Client: The target is YycD, an uncharacterized protein from Bacillus subtilis.

Its sequence is: MIKKYAITPNVDADGWFIEVENVAPTALYTSKDAAIEKAKQVAKENSPSKLVIYDQFKNVEEEHSF

The starting antibody Fv is: VH: EVQLVQSGAEVKKPGSSVKVSCKASGGSFSDALISWVRQAPGQGLEWMGGIFLILDFENYAQKFQGRVTITADESTSTAYMELSSLRSEDTAVYYCARSDPYYGLGFDSWGQGTLVTVSS VL: NFMLTQPHSVSESPGKTVTISCTRSSGSIGSSDIYWYQQRPGSAPTTVIYRNSNRPSGVPDRFSGSIDSSSNSASLTISGLKTEDEADYYCQSFDRSDGPLVFGGGTKLTVL

Co-folded model of the target and the binder:
């Protein structure tokens, strides 16, 4: 079972959630880079995993596998 | 089956602090979101905040920002909620509740509740 | 930030069907999942519906959840009412603007 993480914008796109398993939008960050860095760290620690990064328009921007 | 067992009832004076514990057993603690929800007598449920253990991240309801601190000790599988500057309107039953983020942000387990009475 | 509004009380006879509504004040009801909890007097809540319409193991199939986008509401429906169903019921969701969990005000169900 591959664990799934995502970086998604909040409603106003002024903050960024780390979503777990596409159903639990948990930590909210004001810096997208900080959210990405933390999510990559957690994903690597919980390999095998996948991280999907969305842009401010909720389109897929990047995907990473660990 | 996860069980959440909370510390016992407390009687506090206005202006003091209270710290309630919530020990998890029978399941994984590190993958959980632990929330604190209170219920004043005859009133509804009110979310205070939570700690997301995988991310080591805390979130607080705006109403409680600055007065509540939520922590966890993974070695003892125990979450804590500390509420400071207590007032009589803080008299309530305080529940901890667990979410499994694999299935969503709803709670799959609740503690038995801790009555905190604030009186002069 | 939004509110979830529930009727203060509902009542119905054993064997009948009751529906408890949960109306979201702003933003779409469908933007976040809805959860339902039952709280009997003197007890902690228990989950009866998760993620809009799913039942946890052990919850009877006479409990069902639904979403209605036209009224911007969720509903808990309990058919075949039993006296043991007499309890307070709360809906709950998640606010995607800044992350808090939001509870409805609660509904007291009386089974007459």
């Amino acid at each position: 079972m591959i664990k799934k993480y995502a970086i998604t914008p909040n409603v106003d796109a002024d903050g960024w959630f780390i979503e777990v398993e596409n159903v639990a939008p948990t930590a909210l960050y004001t810096s997208k880079d900080a959210a990405i860095e933390k999510a990559k760290q957690v994903a690597k620690e919980n390999s095998p995993s996948k991280l999907v990064i969305y842009d401010q328009f909720k389109n897929v921007e990047e995907e990473h596998s660990f | 089956e996860v069980q959440l067992v909370q510390s016992g009832a407390e009687v506090k004076k206005p202006g003091s602090s209270v710290k309630v514990s919530c020990k998890a057993s029978g399941g994984s603690f590190s993958d959980a979101l632990i929330s604190w929800v209170r219920q004043a007598p005859g009133q509804g449920l009110e979310w205070m905040g939570g700690i997301f253990l995988i991310l080591d991240f805390e979130n607080y309801a705006q109403k409680f920002q600055g007065r509540v601190t939520i922590t966890a000790d993974e070695s003892t599988s125990t979450a804590y909620m500390e509420l400071s500057s207590l007032r009589s309107e803080d008299t309530a039953v305080y529940y901890c509740a667990r979410s499994d983020p694999y299935y969503g942000l709803g709670f799959d387990s609740w503690g038995q509740g801790t009555l905190v009475t604030v009186s002069s | 930030n939004f509110m979830l509004t529930q009727p203060h009380s509902v009542s119905e006879s054993p064997g009948k069907t009751v529906t408890i509504s949960c109306t979201r004040s702003s933003g779409s009801i469908g933007s976040s999942d809805i959860y339902w909890y039952q709280q009997r007097p003197g007890s902690a809540p228990t989950t009866v519906i998760y993620r809009n319409s799913n039942r946890p193991s052990g919850v009877p199939d006479r409990f069902s959840g639904s979403i209605d986008s036209s009224s911007n509401s969720a509903s808990l429906t309990i058919s075949g009412l039993k006296t043991e169903d007499e309890a307070d019921y709360y809906c709950q969701s998640f606010d995607r603007s800044d992350g808090p969990l939001v509870f409805g005000g609660g509904t007291k169900l009386t089974v007459l």

Consultant: Every structure and change in binding discussed here is a computed prediction rather than a measurement.

Client: I number each chain sequentially, with H: for heavy, L: for light and no prefix for the target. The first step puts lysine in place of H:Leu55 and leucine in place of H:Pro101. What happens?

Consultant: H:Leu55, in CDR-H2, rests against Ile18, Ala27 and Val42, while H:Pro101, in CDR-H3, touches Val20. The pair is predicted to bind far worse, so the start remains the parent sequence. No reliable pose emerges. Burying a charge among those nonpolar side chains is a plausible cause, but this step alone cannot separate the mutations.

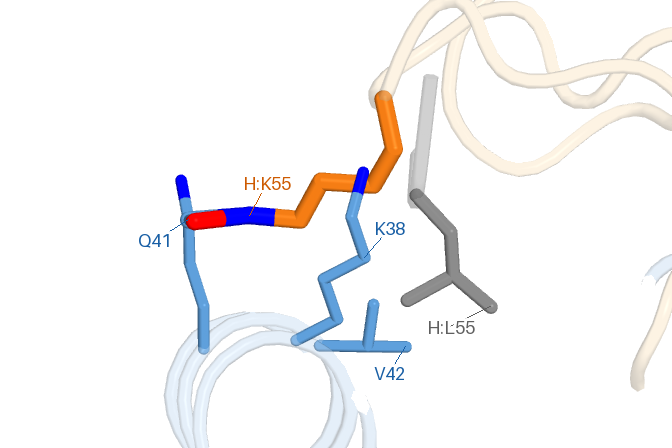
Lysine in place of H:Leu55 near Lys38, Gln41 and Val42, with the old binder overlaid on the new pose, the old side chain gray, the new one orange and target residues blue. Only one of the repeated predictions is pictured each time, with dashes for its possible hydrogen bonds; the description keeps to bonds found in a majority of the models.

Client: What about tyrosine in place of L:Gly99?

Consultant: This CDR-L3 glycine only grazes Phe17. Predicted binding is reduced, and the glycine stays. The tyrosine meets Phe17, Pro25 and Thr26 and hydrogen-bonds to the Pro25 backbone, but H:Tyr102 loses Glu21, H:Leu105 loses Pro25 and L:Arg51 loses Val23. Making room for the ring probably disturbs the fit elsewhere.

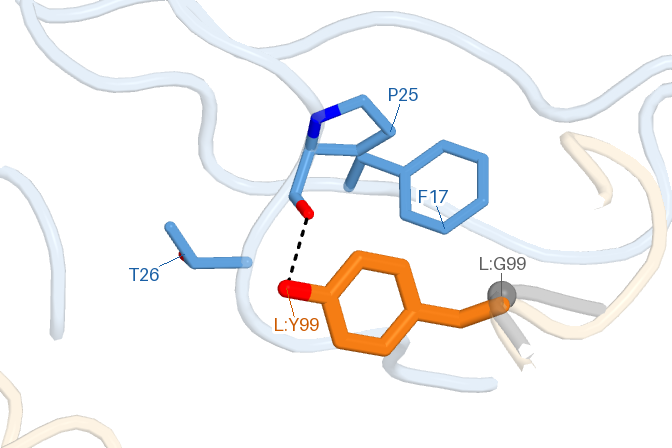
Tyrosine in place of L:Gly99, with Phe17, Pro25 and Thr26 of the target.

Client: And methionine in place of H:Phe52?

Consultant: The phenylalanine, in CDR-H2, lies against Val20 and Thr26. Predicted binding is essentially unchanged, and the mutation is not adopted. Methionine keeps only Thr26, while a salt bridge appears between H:Asp56 and Lys38, which may offset the lost packing.

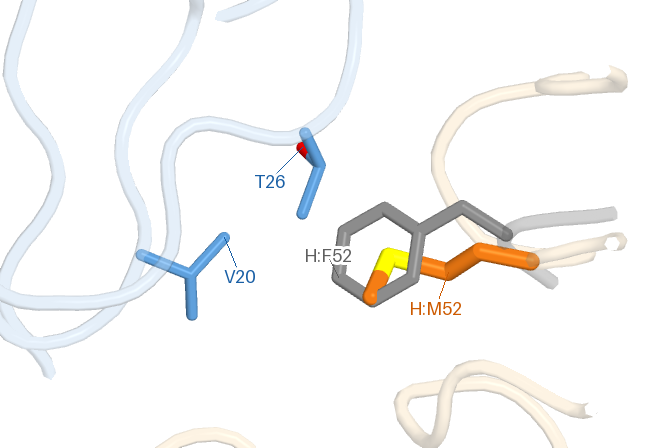
Methionine in place of H:Phe52, beside the target's Val20 and Thr26.

Client: How does leucine in place of L:Arg96 fare?

Consultant: This CDR-L3 arginine forms a salt bridge with Glu19, touches Pro25 and shares a backbone-to-backbone hydrogen bond with Val11. The variant is expected to be a much weaker binder and is set aside. Its placement on the target is uncertain, but leucine cannot pair with Glu19, which suggests that the charge matters.

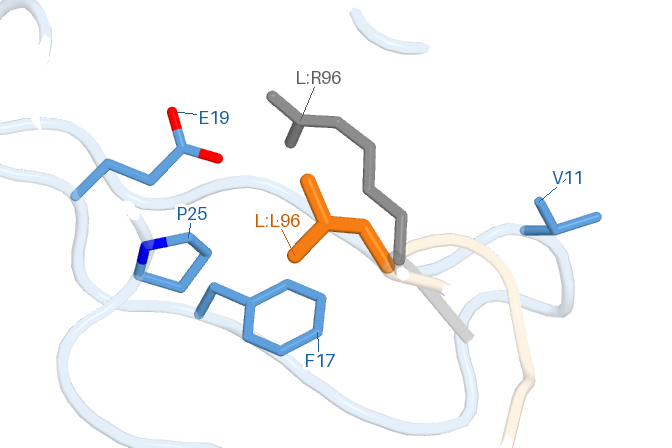
Leucine in place of L:Arg96, with target residues Val11, Phe17, Glu19 and Pro25.

Client: Back in CDR-H2, what does histidine in place of H:Phe52 do?

Consultant: The parent sequence still has phenylalanine on Val20 and Thr26. Histidine is predicted to be harmful and is dropped. Like methionine, it retains only Thr26, so losing Val20 cannot be the whole explanation. Its greater polarity may suit the site less well, and L:Arg96 also loses its backbone bond to Val11.

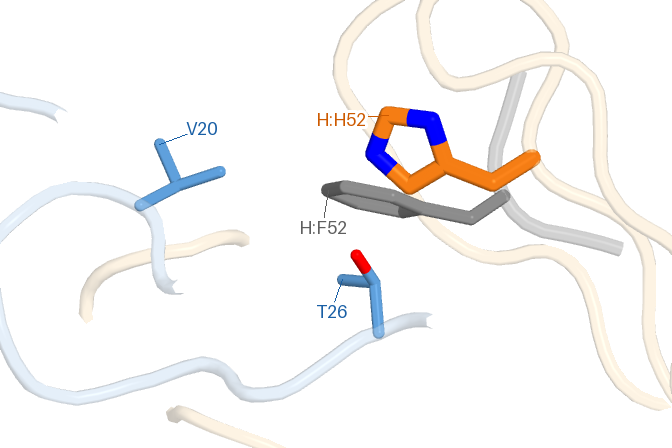
Histidine in place of H:Phe52, beside the target's Val20 and Thr26.

Client: What about leucine in place of H:Pro101 on its own?

Consultant: The proline touches just Val20. This variant is predicted to bind better and becomes the parent sequence. Leucine holds Val20 and extends to Ala24 and Thr26, probably covering more of the target's strand surface. That also points to the lysine as the trouble in the first step.

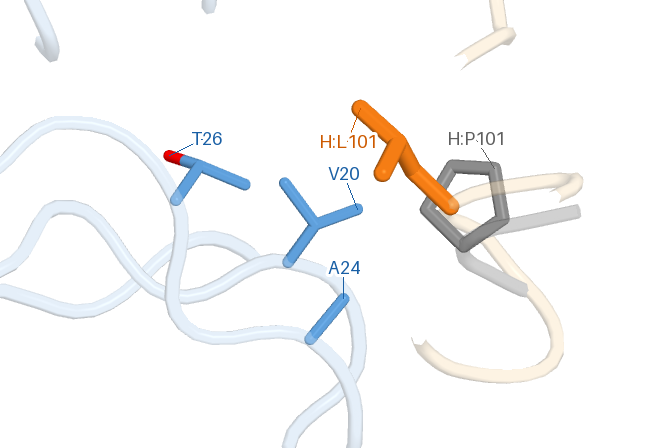
Leucine in place of H:Pro101, with Val20, Ala24 and Thr26 of the target.

Client: Next come isoleucine in place of L:Asp33 and leucine in place of L:Arg51.

Consultant: Both face Val23, the CDR-L1 aspartate brushing it and the CDR-L2 arginine resting on it. Predicted binding is sharply reduced, and neither mutation is kept. Both new side chains contact Val23, but H:Leu101 loses Ala24 and Thr26, and H:Tyr102 loses a hydrogen bond to Tyr5. One or both charged residues may help position CDR-H3.

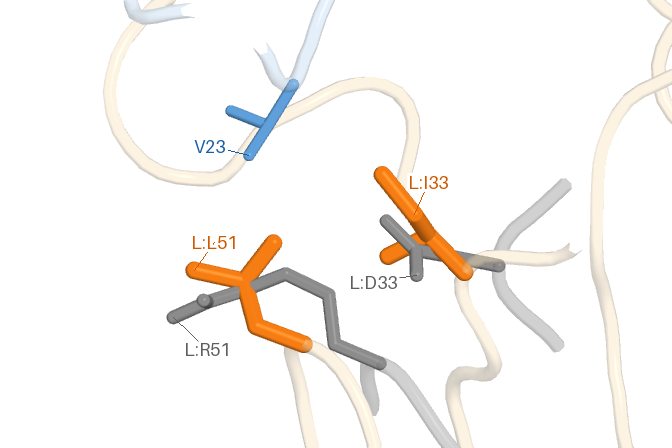
Leucine in place of L:Arg51 and isoleucine in place of L:Asp33, around the target's Val23.

Client: How about arginine in place of H:Ser30, with tyrosine in place of H:Phe57?

Consultant: The CDR-H1 serine has no lasting contact with the target, and the CDR-H2 phenylalanine sits on Ala27. The result is expected to be a stronger binder, so both mutations enter the parent sequence. Arginine forms a salt bridge with Glu45 on the target's helix. Tyrosine lies against Ala27 and Leu28 and hydrogen-bonds to the Leu28 backbone. Either or both could account for the gain.

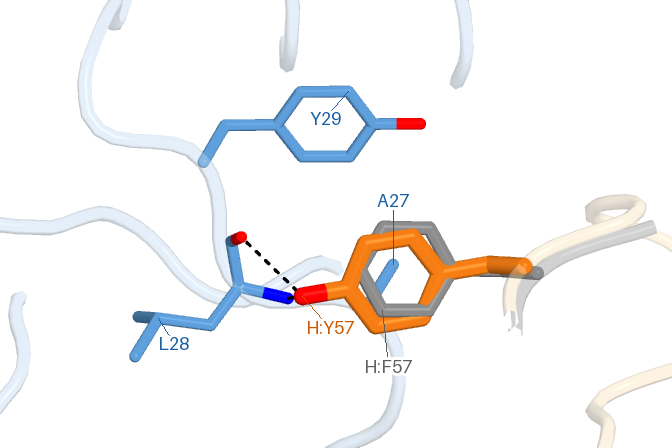
Tyrosine in place of H:Phe57, with target residues Ala27, Leu28 and Tyr29.

Client: What follows from leucine in place of H:Ile54 and phenylalanine in place of H:Leu55?

Consultant: H:Ile54 touches Val42, and H:Leu55 now sits among Ile18, Thr26, Ala27 and Lys38. The combination is predicted to bind far worse and is discarded. H:Leu54 still meets Val42, while H:Phe55 contacts Ile18, Ala27, Lys38 and Val42 and makes a backbone hydrogen bond to Tyr29. However, the Glu45 salt bridge, the Leu28 hydrogen bond and the contact of H:Leu101 with Ala24 disappear. Reshaping these neighbors together may shift how the loop sits.

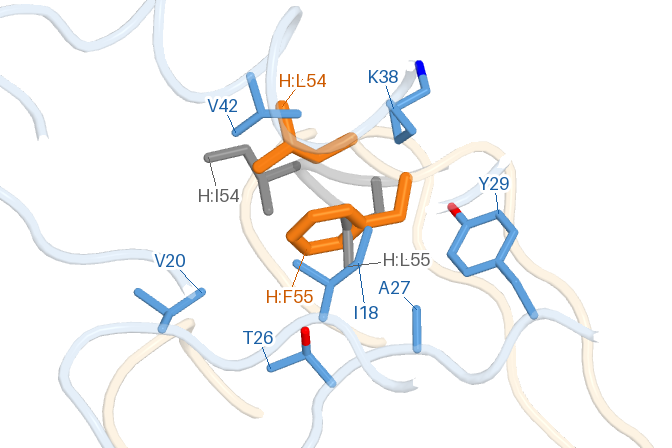
Phenylalanine in place of H:Leu55 and leucine in place of H:Ile54, with target residues including Ile18, Tyr29, Lys38 and Val42.

Client: And alanine in place of H:Gly104, with tryptophan in place of L:Phe94?

Consultant: The CDR-H3 glycine skims Val23 and Ala24, and the CDR-L3 phenylalanine leans on Phe17 and Pro25. Together the mutations are predicted to be very harmful, so the parent sequence stands. Alanine touches Ala24, and tryptophan covers Phe17, Ala24 and Pro25, but H:Leu101 loses Ala24 and H:Arg30 loses Glu45. Crowding near Ala24 seems likely, though either mutation could be responsible.

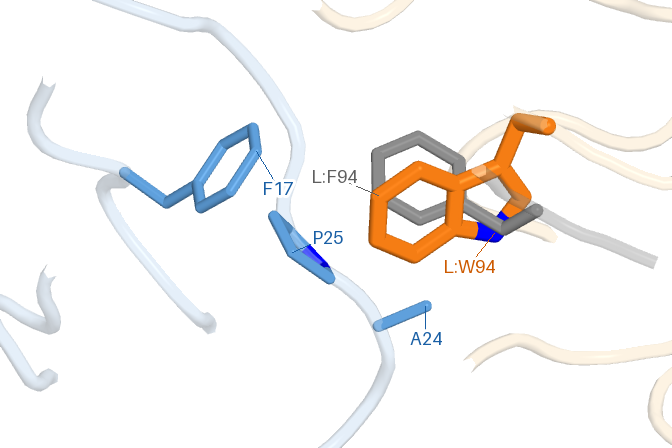
Tryptophan in place of L:Phe94, with Phe17, Ala24 and Pro25 of the target.

Client: What about tryptophan in place of H:Leu55 and histidine in place of H:Tyr102?

Consultant: The leucine contacts Ile18, Thr26, Ala27 and Lys38. The CDR-H3 tyrosine touches Lys3, Val20 and Glu21 and hydrogen-bonds to Tyr5. The pair is predicted to be harmless but brings no gain, and is not carried forward. Tryptophan adds Tyr5 and Val42 and hydrogen-bonds to Thr26, whereas histidine keeps only Glu21. A gain at one site may cancel a loss at the other.

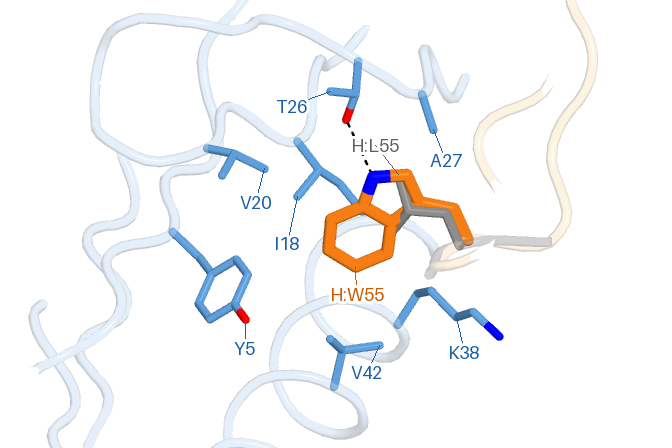
Tryptophan in place of H:Leu55, with target residues including Tyr5, Ile18, Thr26 and Val42.

Client: Suppose we take phenylalanine in place of H:Leu55, with threonine in place of H:Tyr103?

Consultant: The leucine has those same neighbors, and H:Tyr103 hardly reaches Val23. Predicted binding is slightly improved, making this the parent sequence. Phenylalanine keeps the leucine's contacts and adds Val20 and Val42, while threonine remains at the fringe of Val23. Fuller packing between strands and helix is a reasonable explanation, although the mutations are not separated. The earlier setback with this phenylalanine may therefore reflect H:Leu54 or that particular pairing.

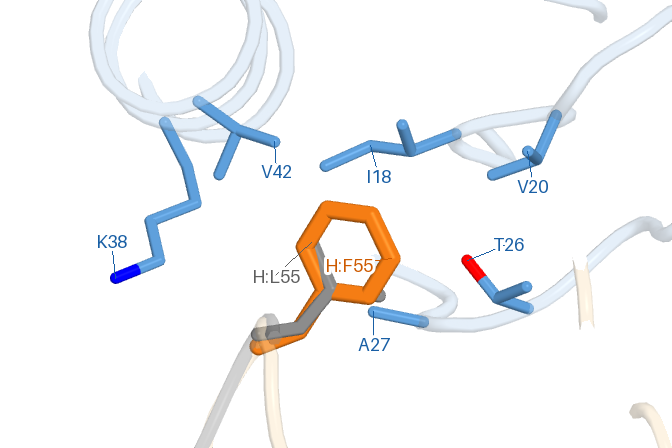
Phenylalanine in place of H:Leu55, among the target's Ile18, Val20, Thr26, Ala27, Lys38 and Val42.

Client: How do phenylalanine in place of H:Tyr57 and valine in place of L:Phe94 compare?

Consultant: The tyrosine touches Ala27 and Leu28 and bonds to the Leu28 backbone, and L:Phe94 meets Phe17 and Pro25. This variant is predicted to bind about equally well, and the parent sequence is retained. H:Phe57 preserves the packing without the hydrogen bond, and valine scarcely reaches Pro25. Neither that bond nor the light-chain ring appears essential, though the contacts do not explain why their loss costs so little.

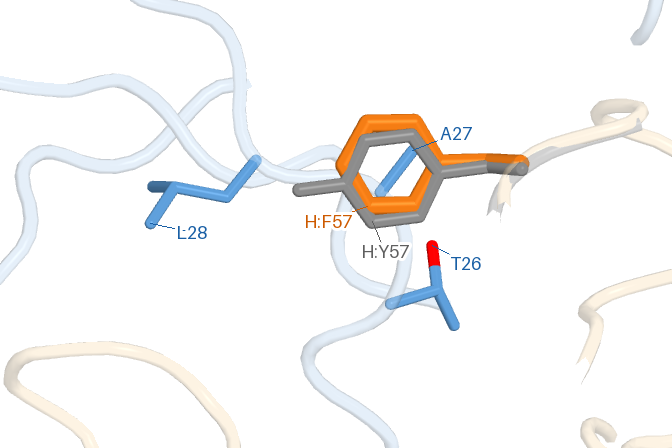
Phenylalanine in place of H:Tyr57, with target residues Thr26, Ala27 and Leu28.

Client: What does tyrosine in place of H:Phe55 do?

Consultant: That ring is surrounded by Ile18, Val20, Thr26, Ala27, Lys38 and Val42. Predicted binding is greatly reduced, so phenylalanine stays. There is no dependable pose to inspect, but the added hydroxyl may be buried without a partner. Size alone is an unlikely cause, since a variant with tryptophan here is tolerated.

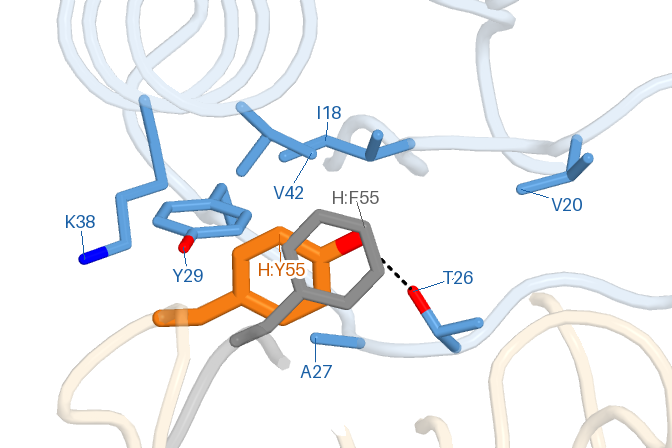
Tyrosine in place of H:Phe55, with target residues including Ile18, Val20, Lys38 and Val42.

Client: And tryptophan in place of L:Ser97?

Consultant: This CDR-L3 serine touches Val11 and makes a backbone hydrogen bond to Asn10. The variant is expected to be a far weaker binder and is not kept. Tryptophan reaches Val11 and Lys58, but the Asn10 bond is gone, H:Leu101 loses Ala24 and Thr26, and H:Leu105 loses Pro25. Its bulk probably pushes the antibody into a poorer position.

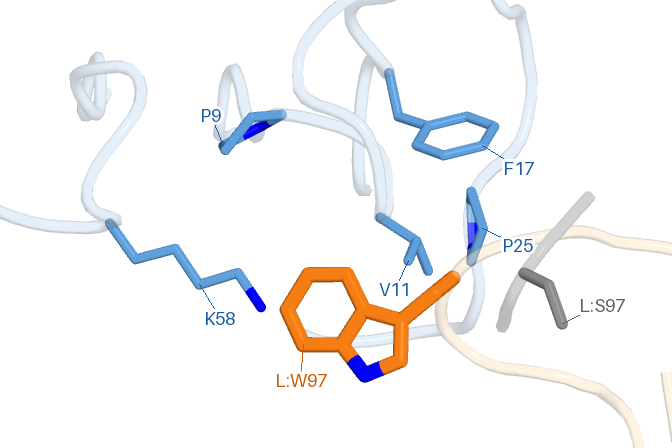
Tryptophan in place of L:Ser97 near the target's Pro9, Val11, Phe17, Pro25 and Lys58, with the old binder overlaid on the new pose.

Client: Which design ranks highest overall?

Consultant: The one carrying H:Arg30, H:Phe55, H:Tyr57, H:Leu101 and H:Thr103, with the light chain unchanged. It is predicted to bind far better than the start, and its interface is modelled with confidence.

Its sequence is: VH: EVQLVQSGAEVKKPGSSVKVSCKASGGSFRDALISWVRQAPGQGLEWMGGIFLIFDYENYAQKFQGRVTITADESTSTAYMELSSLRSEDTAVYYCARSDLYTGLGFDSWGQGTLVTVSS VL: NFMLTQPHSVSESPGKTVTISCTRSSGSIGSSDIYWYQQRPGSAPTTVIYRNSNRPSGVPDRFSGSIDSSSNSASLTISGLKTEDEADYYCQSFDRSDGPLVFGGGTKLTVL

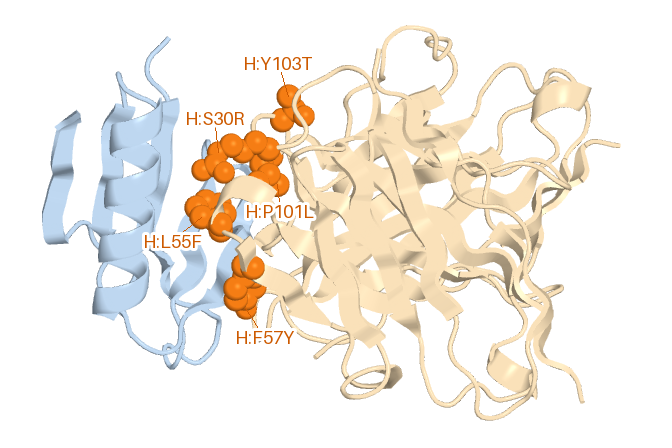
The whole final complex, with the target pale blue, the binder pale orange and side chains that differ from the start as orange spheres.

Client: So what does this target want from a binder?

Consultant: The predictions favor nonpolar packing from the heavy chain: phenylalanine at H:55 between strands and helix, leucine at H:101 over Ala24 and Thr26, phenylalanine or methionine at H:52, and an aromatic ring at H:57 against Ala27 and Leu28. Around that core, they favor arginine at L:96 for Glu19 and small residues at L:97 and L:99. Arginine at H:30 for Glu45, tyrosine at H:102 for Tyr5, and keeping L:Asp33 and L:Arg51 also look useful, though that evidence comes from paired mutations.

They argue against lysine or tyrosine at H:55, histidine at H:52 and extra bulk in CDR-L3. Several variants add local contacts yet are predicted to bind worse, so a larger side chain is best judged by what happens across the whole interface.